Tuning an antibody Fv against polyhydroxyalkanoic acid synthase

How do you cover a greasy surface that has charges right beside it? This mostly helical site on polyhydroxyalkanoic acid synthase from Pseudomonadota mixes leucine, isoleucine, methionine and phenylalanine with lysines, whose hydrocarbon stems end in a positive charge. The binder here is an antibody Fv. All structures and effects below come from structure prediction, so real binding may differ.

Target sequence: MAKPMVVEIPHELGRDEARRRIDEGTVRVREALGKSGIAINTLAWTGDRLDYSVTAMTQTVDGQIDVGQDVVRVEVRMPLLLSMFAQKIQKIVGKEGNKLLLTKK

Starting Fv: VH: QVQLVQSGAEVKKPGASVKVSCKGSGYTSTLYDIHWVRQAPGQRLEWIGEILVLIADTYYNQKFKGRVTLTVDISASTAYMELSSLRSEDTAVYYCARDPLFKGLPNTFDVWGQGTLVTVSS VL: DVVMTQSPLSLPVTPGEPASISCRSSQSLLFKNLVNLLNWYLQKPGQSPQLLIYGASNRFSGVPDRFSGSGSGTDFTLKISRVEAEDVGVYYCMQAFQLPLTFGQGTKVEIK

Backbone model:
């Protein structure tokens, strides 16, 4: 396993609101991935950590999202061949994370 | 069944802009990136840029920086390429092509549009 | 930019005979000692390009097995074991390794 990719998304929401928004986001992600035929192996909370694992085209990506008071830390572990998409994965995570955590009610 | 259908041919004067559409059908648009490639008469294929449809993020060939804009309307399954400040050397056939996101190898153009001839003349 | 160079630029062939097209890149296309990010396309007369080979050697779905790709690093070859009339057109290699994506000059295959 290559070293994990880490994306940190600063926010001003506080831990509880950030966690709530990320959890709300998992509903949308589950729907989108279901339509796409991408298998969700794990998408589960333990405290303020969301563990995830998804499989597409026999490749598995897993990691965790750690919700902090002023930063959300996303760790992504991917197979070597899928790392050819790492820059796109990083941009997707950053952009969707910013949308989710920086948009006011 | 999978198709990319482009808008029709255009004739433009130097200094004008052109916007070419690329409507996809038979597949889920957010699972693919859209690339734009052109071919001037007697010249090789030339990559213009790509749009990562899922988040509307773009990458441009620096040759076209400042003159090209790629956009997408996900609800219409349609990608757009706008090229401004047209010159006679922009006369070419413009193609859209799709590239599976996270499937197989990157930058693999598995389906192409039929092409759109853009003619720039005075 | 990665410069892609094809040879020959024109390739007249007799039906039933083999054909071979060379493609060279100005830098290695081998990703992490695993795969070569090089693709081959065919543009038949009056048509848009179509994918033949990806990853240097993988035939795309529906491509006849008379087409094969080989090579690694900077040197790549497309072979047609027995040319058929439907194989005429311009063949392009493209490097898929880094932006901007770049194509070779094209090799025009025609029946002599």
């Amino acid at each position: 396993m290559a070293k994990p990719m880490v994306v940190e998304i600063p926010h001003e929401l506080g831990r509880d609101e950030a966690r709530r928004r990320i959890d709300e986001g998992t509903v949308r992600v589950r729907e989108a991935l279901g339509k796409s035929g991408i298998a969700i192996n794990t998408l589960a909370w333990t405290g303020d950590r969301l563990d995830y694992s998804v499989t597409a085209m026999t490749q598995t990506v897993d990691g965790q999202i750690d919700v902090g008071q002023d930063v959300v830390r996303v760790e992504v572990r991917m197979p070597l061949l899928l790392s050819m998409f790492a820059q796109k994965i990083q941009k997707i995570v950053g952009k969707e994370g910013n949308k989710l955590l920086l948009t006011k009610k | 069944q999978v198709q990319l259908v482009q808008s029709g041919a255009e004739v433009k004067k130097p200094g004008a802009s052109v916007k070419v559409s690329c409507k996809g059908s038979g597949y889920t648009s957010t699972l693919y990136d859209i690339h734009w490639v052109r071919q001037a008469p007697g010249q090789r294929l030339e990559w213009i840029g790509e749009i990562l449809v899922l988040i509307a993020d773009t990458y441009y060939n620096q040759k076209f920086k400042g003159r090209v804009t790629l956009t997408v309307d996900i609800s219409a399954s349609t990608a757009y390429m706008e090229l401004s400040s047209l010159r006679s050397e922009d006369t070419a056939v413009y193609y859209c092509a799709r590239d599976p996101l996270f499937k197989g190898l990157p930058n693999t153009f598995d389906v192409w549009g039929q092409g759109t001839l853009v003619t720039v003349s005075s | 930019d990665v410069v892609m160079t094809q040879s020959p630029l024109s390739l007249p062939v007799t039906p039933g005979e083999p054909a071979s097209i060379s493609c060279r890149s100005s830098q290695s296309l081998l990703f992490k000692n695993l795969v070569n990010l090089l693709n081959w396309y065919l543009q038949k007369p009056g048509q848009s390009p179509q994918l033949l080979i990806y990853g240097a050697s993988n035939r795309f779905s529906g491509v006849p097995d008379r087409f094969s790709g080989s090579g690694s690093g900077t040197d790549f070859t497309l072979k047609i074991s027995r040319v058929e009339a439907e194989d005429v057109g311009v063949y392009y290699c493209m490097q898929a390794f880094q932006l901007p994506l770049t194509f070779g000059q094209g090799t025009k295959v025609e029946i002599k």

HC and LC mark the binder's heavy and light chains, each numbered sequentially. At the start, CDR-L1 lies against target Leu80 and Met84, CDR-H3 covers target Met84, Phe85, Ile89 and Ile92, and acidic residues in CDR-H1 and CDR-H2 pair with target Lys88 and Lys91. Each mutant is made from, and compared with, the best design so far, which I call the template.

LC Leu37→Tyr, in CDR-L1, is expected to hurt badly. The leucine rests against target Met84, whereas the tyrosine mutant cannot be placed on the target reliably. A large ring with a hydroxyl may not fit here, though there are no trustworthy new contacts to check that against.

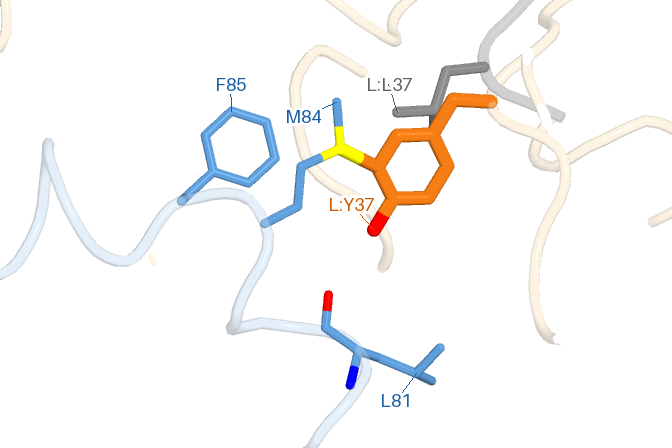
LC Leu37→Tyr, with the old side chain in gray, the new one in orange, and target Leu81, Met84 and Phe85 in blue. Dashes in these pictures mark polar contacts in a single prediction; the discussion ignores those that don't recur across predictions.

HC Leu105→Ile, in CDR-H3, leaves predicted binding about the same and is not kept. Both isomers sit against target Met84, which suggests that this nonpolar contact is indifferent to where the side chain branches.

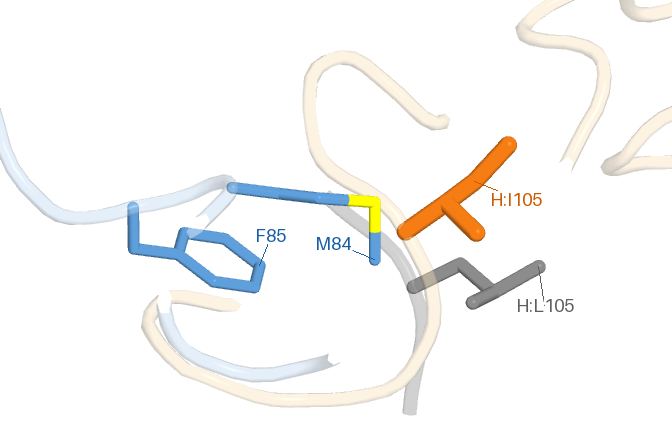
HC Leu105→Ile beside target Met84 and Phe85.

With HC Phe102→Thr, also in CDR-H3, predicted binding is far weaker. The phenyl ring lies across target Phe85, Ile89 and Ile92, and without it no dependable binding arrangement emerges. Threonine is probably too short and too polar to cover that hydrophobic stretch of helix.

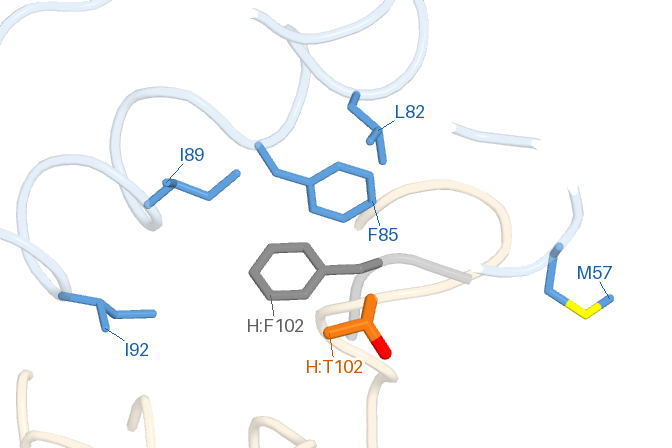
HC Phe102→Thr with target Met57, Leu82, Phe85, Ile89 and Ile92.

LC Phe31→Arg, in CDR-L1, makes little difference to predicted binding. Phenylalanine touches target Met84, while arginine finds no stable partner. The Fv also shifts, and HC Leu105 loses its own contact with that methionine. The contacts do not explain why these losses cost so little. The starting Fv remains the template.

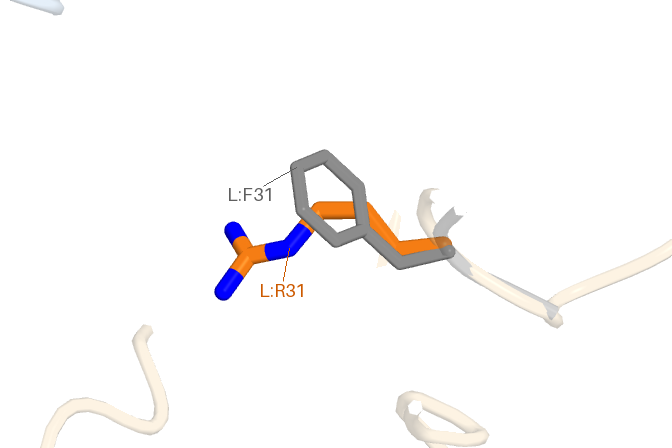
LC Phe31→Arg, with the old binder overlaid on the new pose and no target residue near enough to draw.

HC Tyr59→Asp in CDR-H2 and LC Leu34→Ile in CDR-L1, made together, are expected to help. The tyrosine only grazes target Lys88 and Lys91, but the aspartate forms a salt bridge with Lys91. On the LC, isoleucine keeps leucine's contact with target Leu80 and adds Leu81. Charge pairing and wider nonpolar coverage are both plausible causes, and this mutant cannot separate them. Both mutations enter the template.

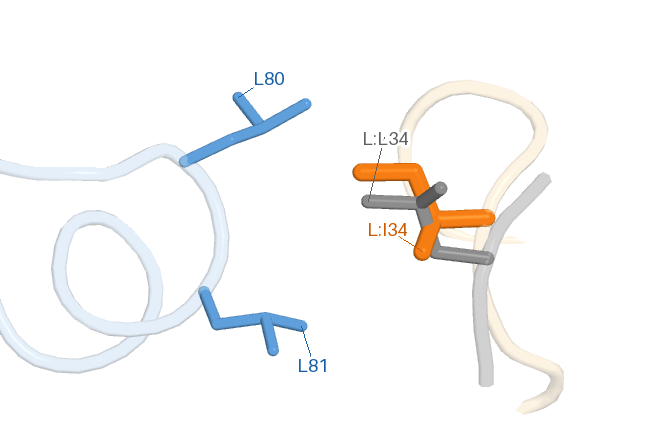
LC Leu34→Ile next to target Leu80 and Leu81.

Predicted binding is essentially unchanged by LC Phe31→Tyr. The ring stays against target Met84, and the tyrosine adds a hydrogen bond to target Ser83. Such a bond may merely replace the ones both groups would make with water. The template keeps phenylalanine.

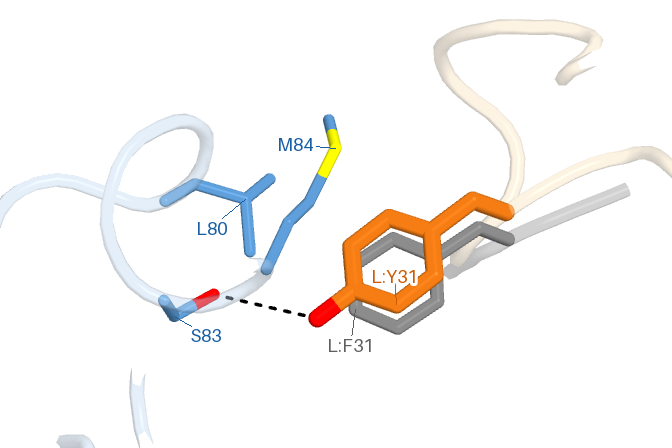
LC Phe31→Tyr with target Leu80, Ser83 and Met84.

HC Pro106→Val, in CDR-H3, is expected to hurt a great deal. Valine meets target Met84 and Phe85 just as proline does, but HC Phe102 comes away from target Phe85 and Ile92, while HC Lys103 picks up target Met57. Proline restricts the backbone, so my inference is that it helps hold the loop in a useful shape.

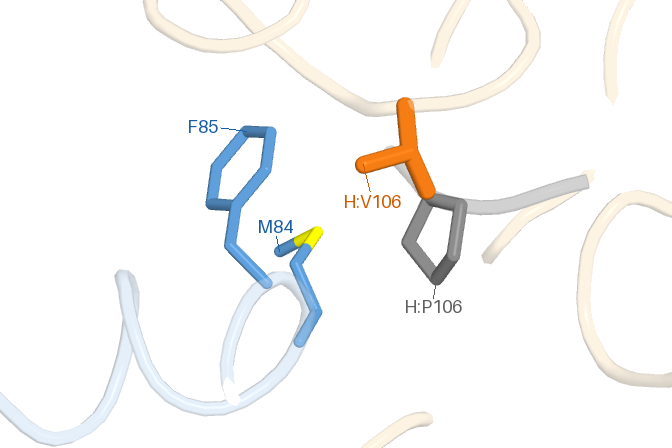
HC Pro106→Val alongside target Met84 and Phe85.

With HC Asp33→Val, in CDR-H1, predicted binding is stronger, and this mutant becomes the template. The aspartate's salt bridge to target Lys88 gives way to nonpolar contact with the same lysine. Elsewhere, HC Ser29 gains a hydrogen bond to target Ser36, HC Ile55 reaches target Glu96 and HC Leu101 meets target Phe85, although HC Phe102 loses target Ile92. Since HC Glu50 already pairs with the lysine, a second acid may be worth less than a surface for its stem. The wider readjustment could matter just as much.

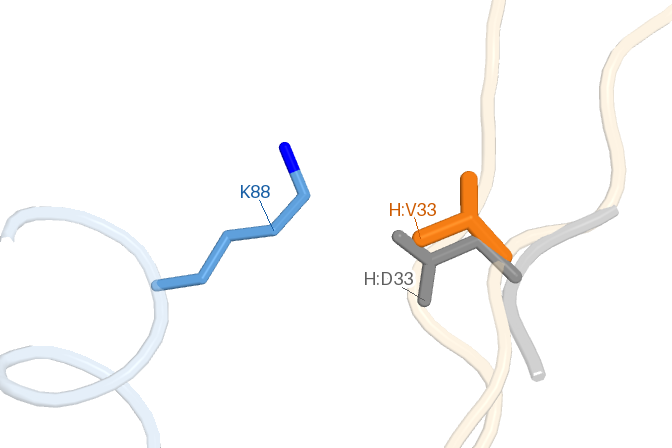
HC Asp33→Val near target Lys88, with the old binder superimposed on the new pose.

HC Leu52→Gln, in CDR-H2, gives weaker predicted binding. Leucine nestles against target Lys88 and Ile92, whereas glutamine only brushes Ile92, and nearby HC Leu54 loses that isoleucine too. A polar amide seems a poor match for a spot lined with hydrocarbon.

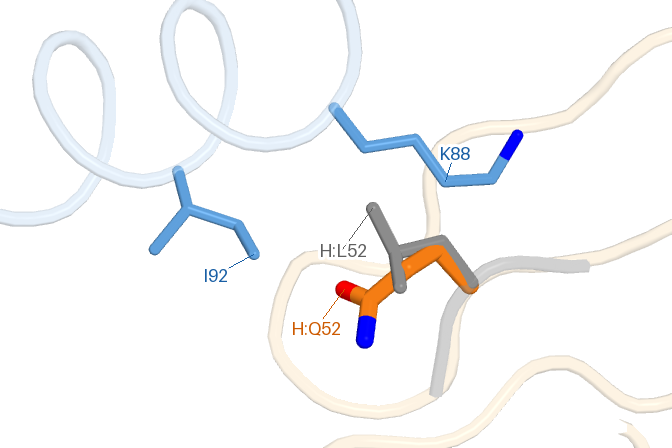
HC Leu52→Gln with target Lys88 and Ile92.

LC Leu37→Ile is predicted to be about neutral and is not carried forward. Isoleucine preserves the contact with target Met84, and LC Val35 also settles against that residue. Set beside the tyrosine result, this suggests that the position suits a medium-sized aliphatic side chain of either shape.

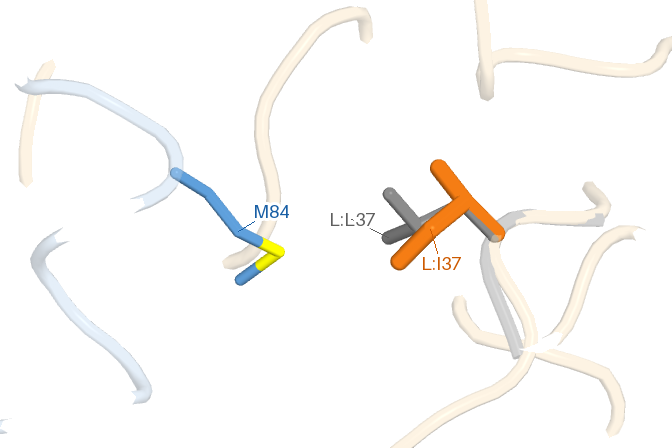
LC Leu37→Ile beside target Met84.

HC Phe102→His is expected to hurt severely. In the current template, the phenylalanine touches target Ile38, Phe85 and Ile89. Histidine holds no consistent contact, and neighbouring HC Lys103 loses a hydrogen bond to the backbone of target Ser36. A smaller, more polar ring apparently cannot stand in for phenyl.

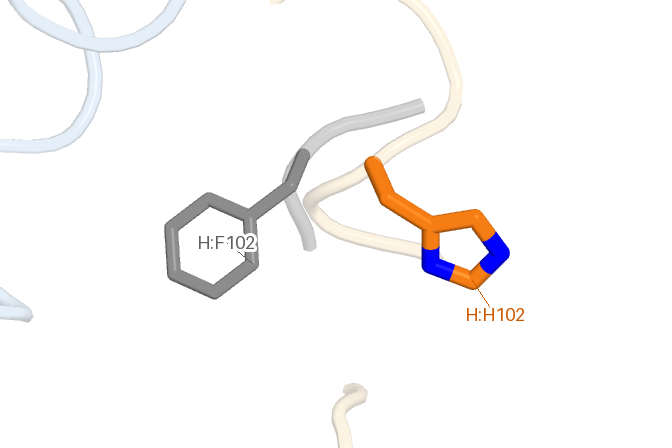
HC Phe102→His, with the old binder laid over the new pose and no target residue within drawing range.

For HC Phe102→Tyr, predicted binding is much weaker. Only a hydroxyl is added, yet the steady contacts with target Ile38, Phe85 and Ile89 disappear, along with the same HC Lys103 hydrogen bond. Threonine, histidine and tyrosine differ in size but all carry a polar group, so the likeliest reading is that this patch favors a wholly nonpolar partner.

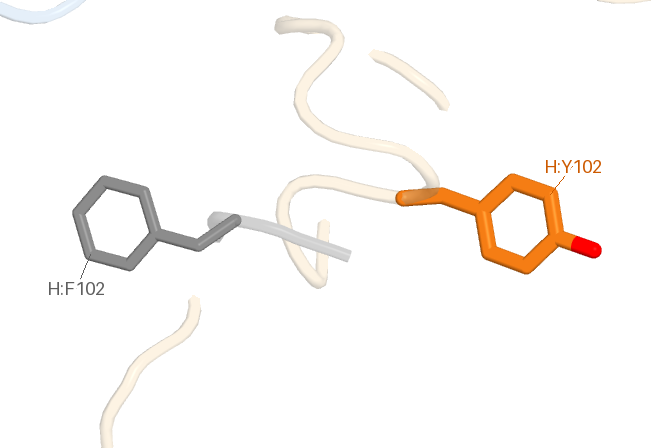
HC Phe102→Tyr, with the old binder aligned to the new pose and no target residue close enough to show.

HC Ile55→Leu, in CDR-H2, is expected to hurt. Leucine still lies against target Lys91, Ile92 and Lys95, but it lacks isoleucine's contact with target Glu96 and the backbone hydrogen bond to Lys95. HC Phe102 regains target Ile92, evidently without making up the difference. Branching close to the backbone may help seat this loop against the helix.

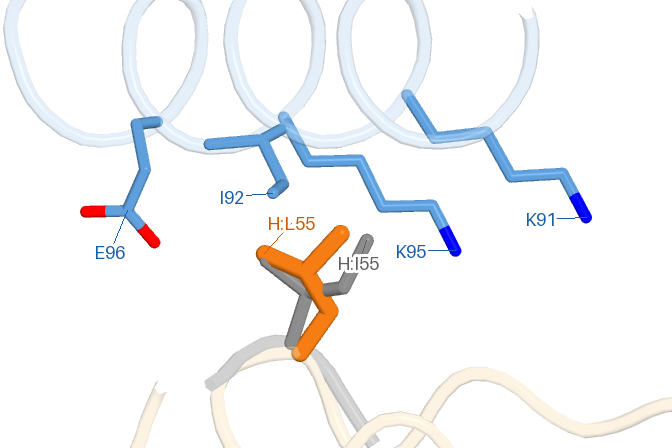
HC Ile55→Leu among target Lys91, Ile92, Lys95 and Glu96.

LC Phe31→His weakens predicted binding. Histidine still touches target Met84, and LC Val35 joins it there. The losses are on the other chain, where HC Ser29 gives up its hydrogen bond to target Ser36, HC Ile55 leaves target Glu96 and HC Phe102 leaves target Ile38. Arginine and tyrosine are tolerated here in earlier templates, so polarity alone is a poor explanation. A small change in how the whole Fv sits may be responsible.

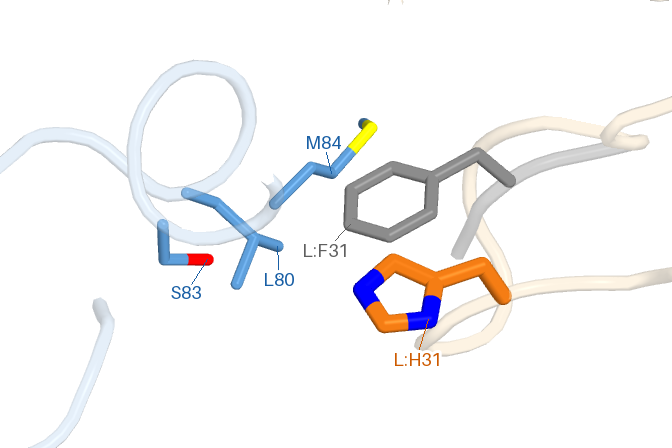
LC Phe31→His near target Leu80, Ser83 and Met84.

HC Gly104→Tyr, in CDR-H3, is expected to help, and it joins the template. Like glycine, tyrosine makes only glancing contact with target Met57 and Phe85. HC Leu54 trades target Ile92 for Glu96, HC Asp59 loses its salt bridge to target Lys91, and HC Lys103 loses its hydrogen bond to the target Ser36 backbone. These changes do not account for the gain. One possibility is that replacing a flexible glycine steadies the loop.

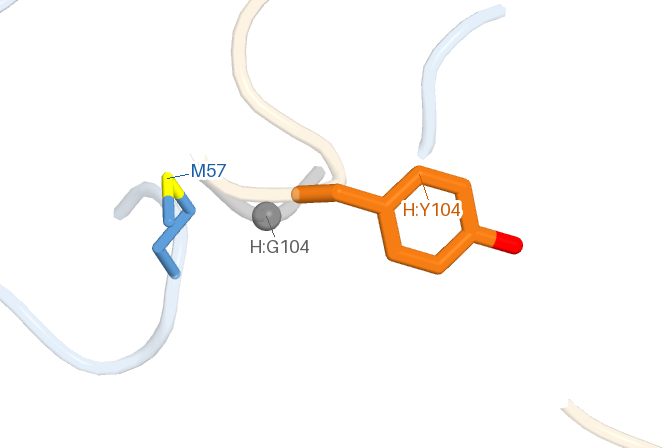
HC Gly104→Tyr with target Met57.

After HC Tyr104→Leu, predicted binding is about level, so tyrosine stays. Leucine skims target Met57 and Phe85 as lightly as tyrosine does. Neither the ring nor its hydroxyl seems necessary, which fits the idea that the benefit comes from replacing glycine.

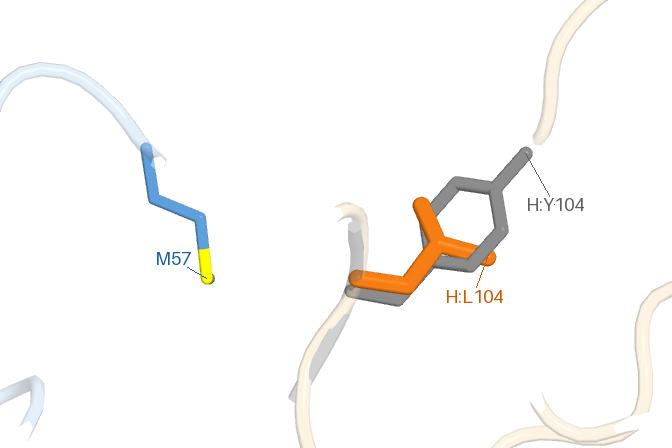
HC Tyr104→Leu with target Met57.

HC Pro106→Val, repeated in the template that now carries HC Val33 and Tyr104, makes predicted binding weaker. This time valine fails to hold proline's contacts with target Met84 and Phe85. HC Leu105 moves from target Met84 to Leu81 and HC Leu101 gains target Lys88, while HC Phe102 loses target Ile38 and HC Ser29 loses target Lys35. The penalty is smaller than before, but both backgrounds show HC Phe102 disturbed, supporting a loop-shaping role for proline.

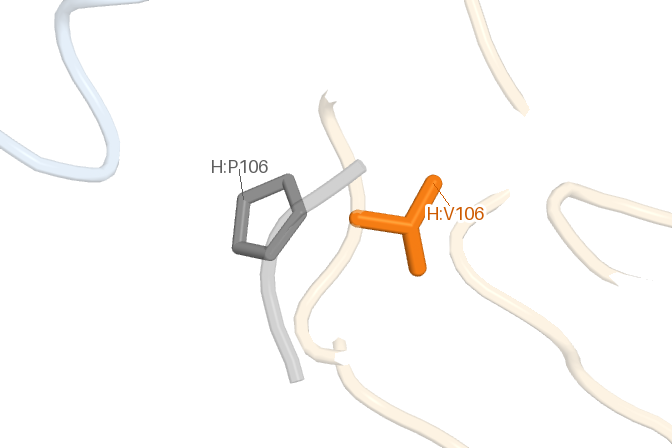
HC Pro106→Val, with the old binder overlaid on the new pose and no target residue close enough to appear.

The best design overall carries HC Asp33→Val, HC Tyr59→Asp, HC Gly104→Tyr and LC Leu34→Ile. Its predicted binding is far stronger than that of the starting Fv, and its interface is modelled with confidence.

Final Fv: VH: QVQLVQSGAEVKKPGASVKVSCKGSGYTSTLYVIHWVRQAPGQRLEWIGEILVLIADTDYNQKFKGRVTLTVDISASTAYMELSSLRSEDTAVYYCARDPLFKYLPNTFDVWGQGTLVTVSS VL: DVVMTQSPLSLPVTPGEPASISCRSSQSLLFKNIVNLLNWYLQKPGQSPQLLIYGASNRFSGVPDRFSGSGSGTDFTLKISRVEAEDVGVYYCMQAFQLPLTFGQGTKVEIK

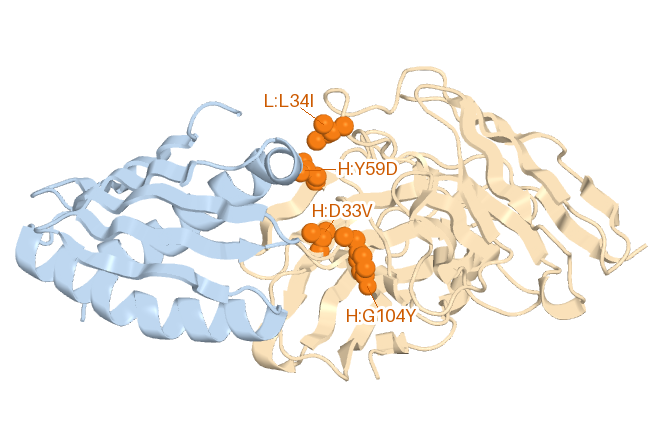
The whole final complex, with the target in pale blue, the binder in pale orange and the side chains that differ from the start as orange spheres.

What the predictions favor against this target is a well-fitted nonpolar surface, anchored by HC Phe102 on target Ile38, Phe85 and Ile89. They prefer proline at HC 106, over target Met84 and Phe85, and tyrosine or leucine in place of glycine at HC 104. Around target Met84, either leucine or isoleucine serves at HC 105 and LC 37, and phenylalanine or tyrosine maintains the contact at LC 31. LC Ile34 extends the coverage to target Leu80 and Leu81, though its separate contribution is unknown.

Along the lysines, the predictions favor a mixture of acids and aliphatic side chains. HC Glu50 and Asp57 pair with target Lys88 and Lys91, although neither acid is tested by mutation, while HC Val33, Leu52 and Ile55 between them cover target Lys88, Lys91, Ile92 and Lys95. The things to avoid are polar replacements at HC 102 or HC 52, tyrosine at LC 37, histidine at LC 31, leucine at HC 55 and valine at HC 106. An extra hydrogen bond or salt bridge does not guarantee stronger predicted binding here, and close nonpolar fit appears to be the better guide.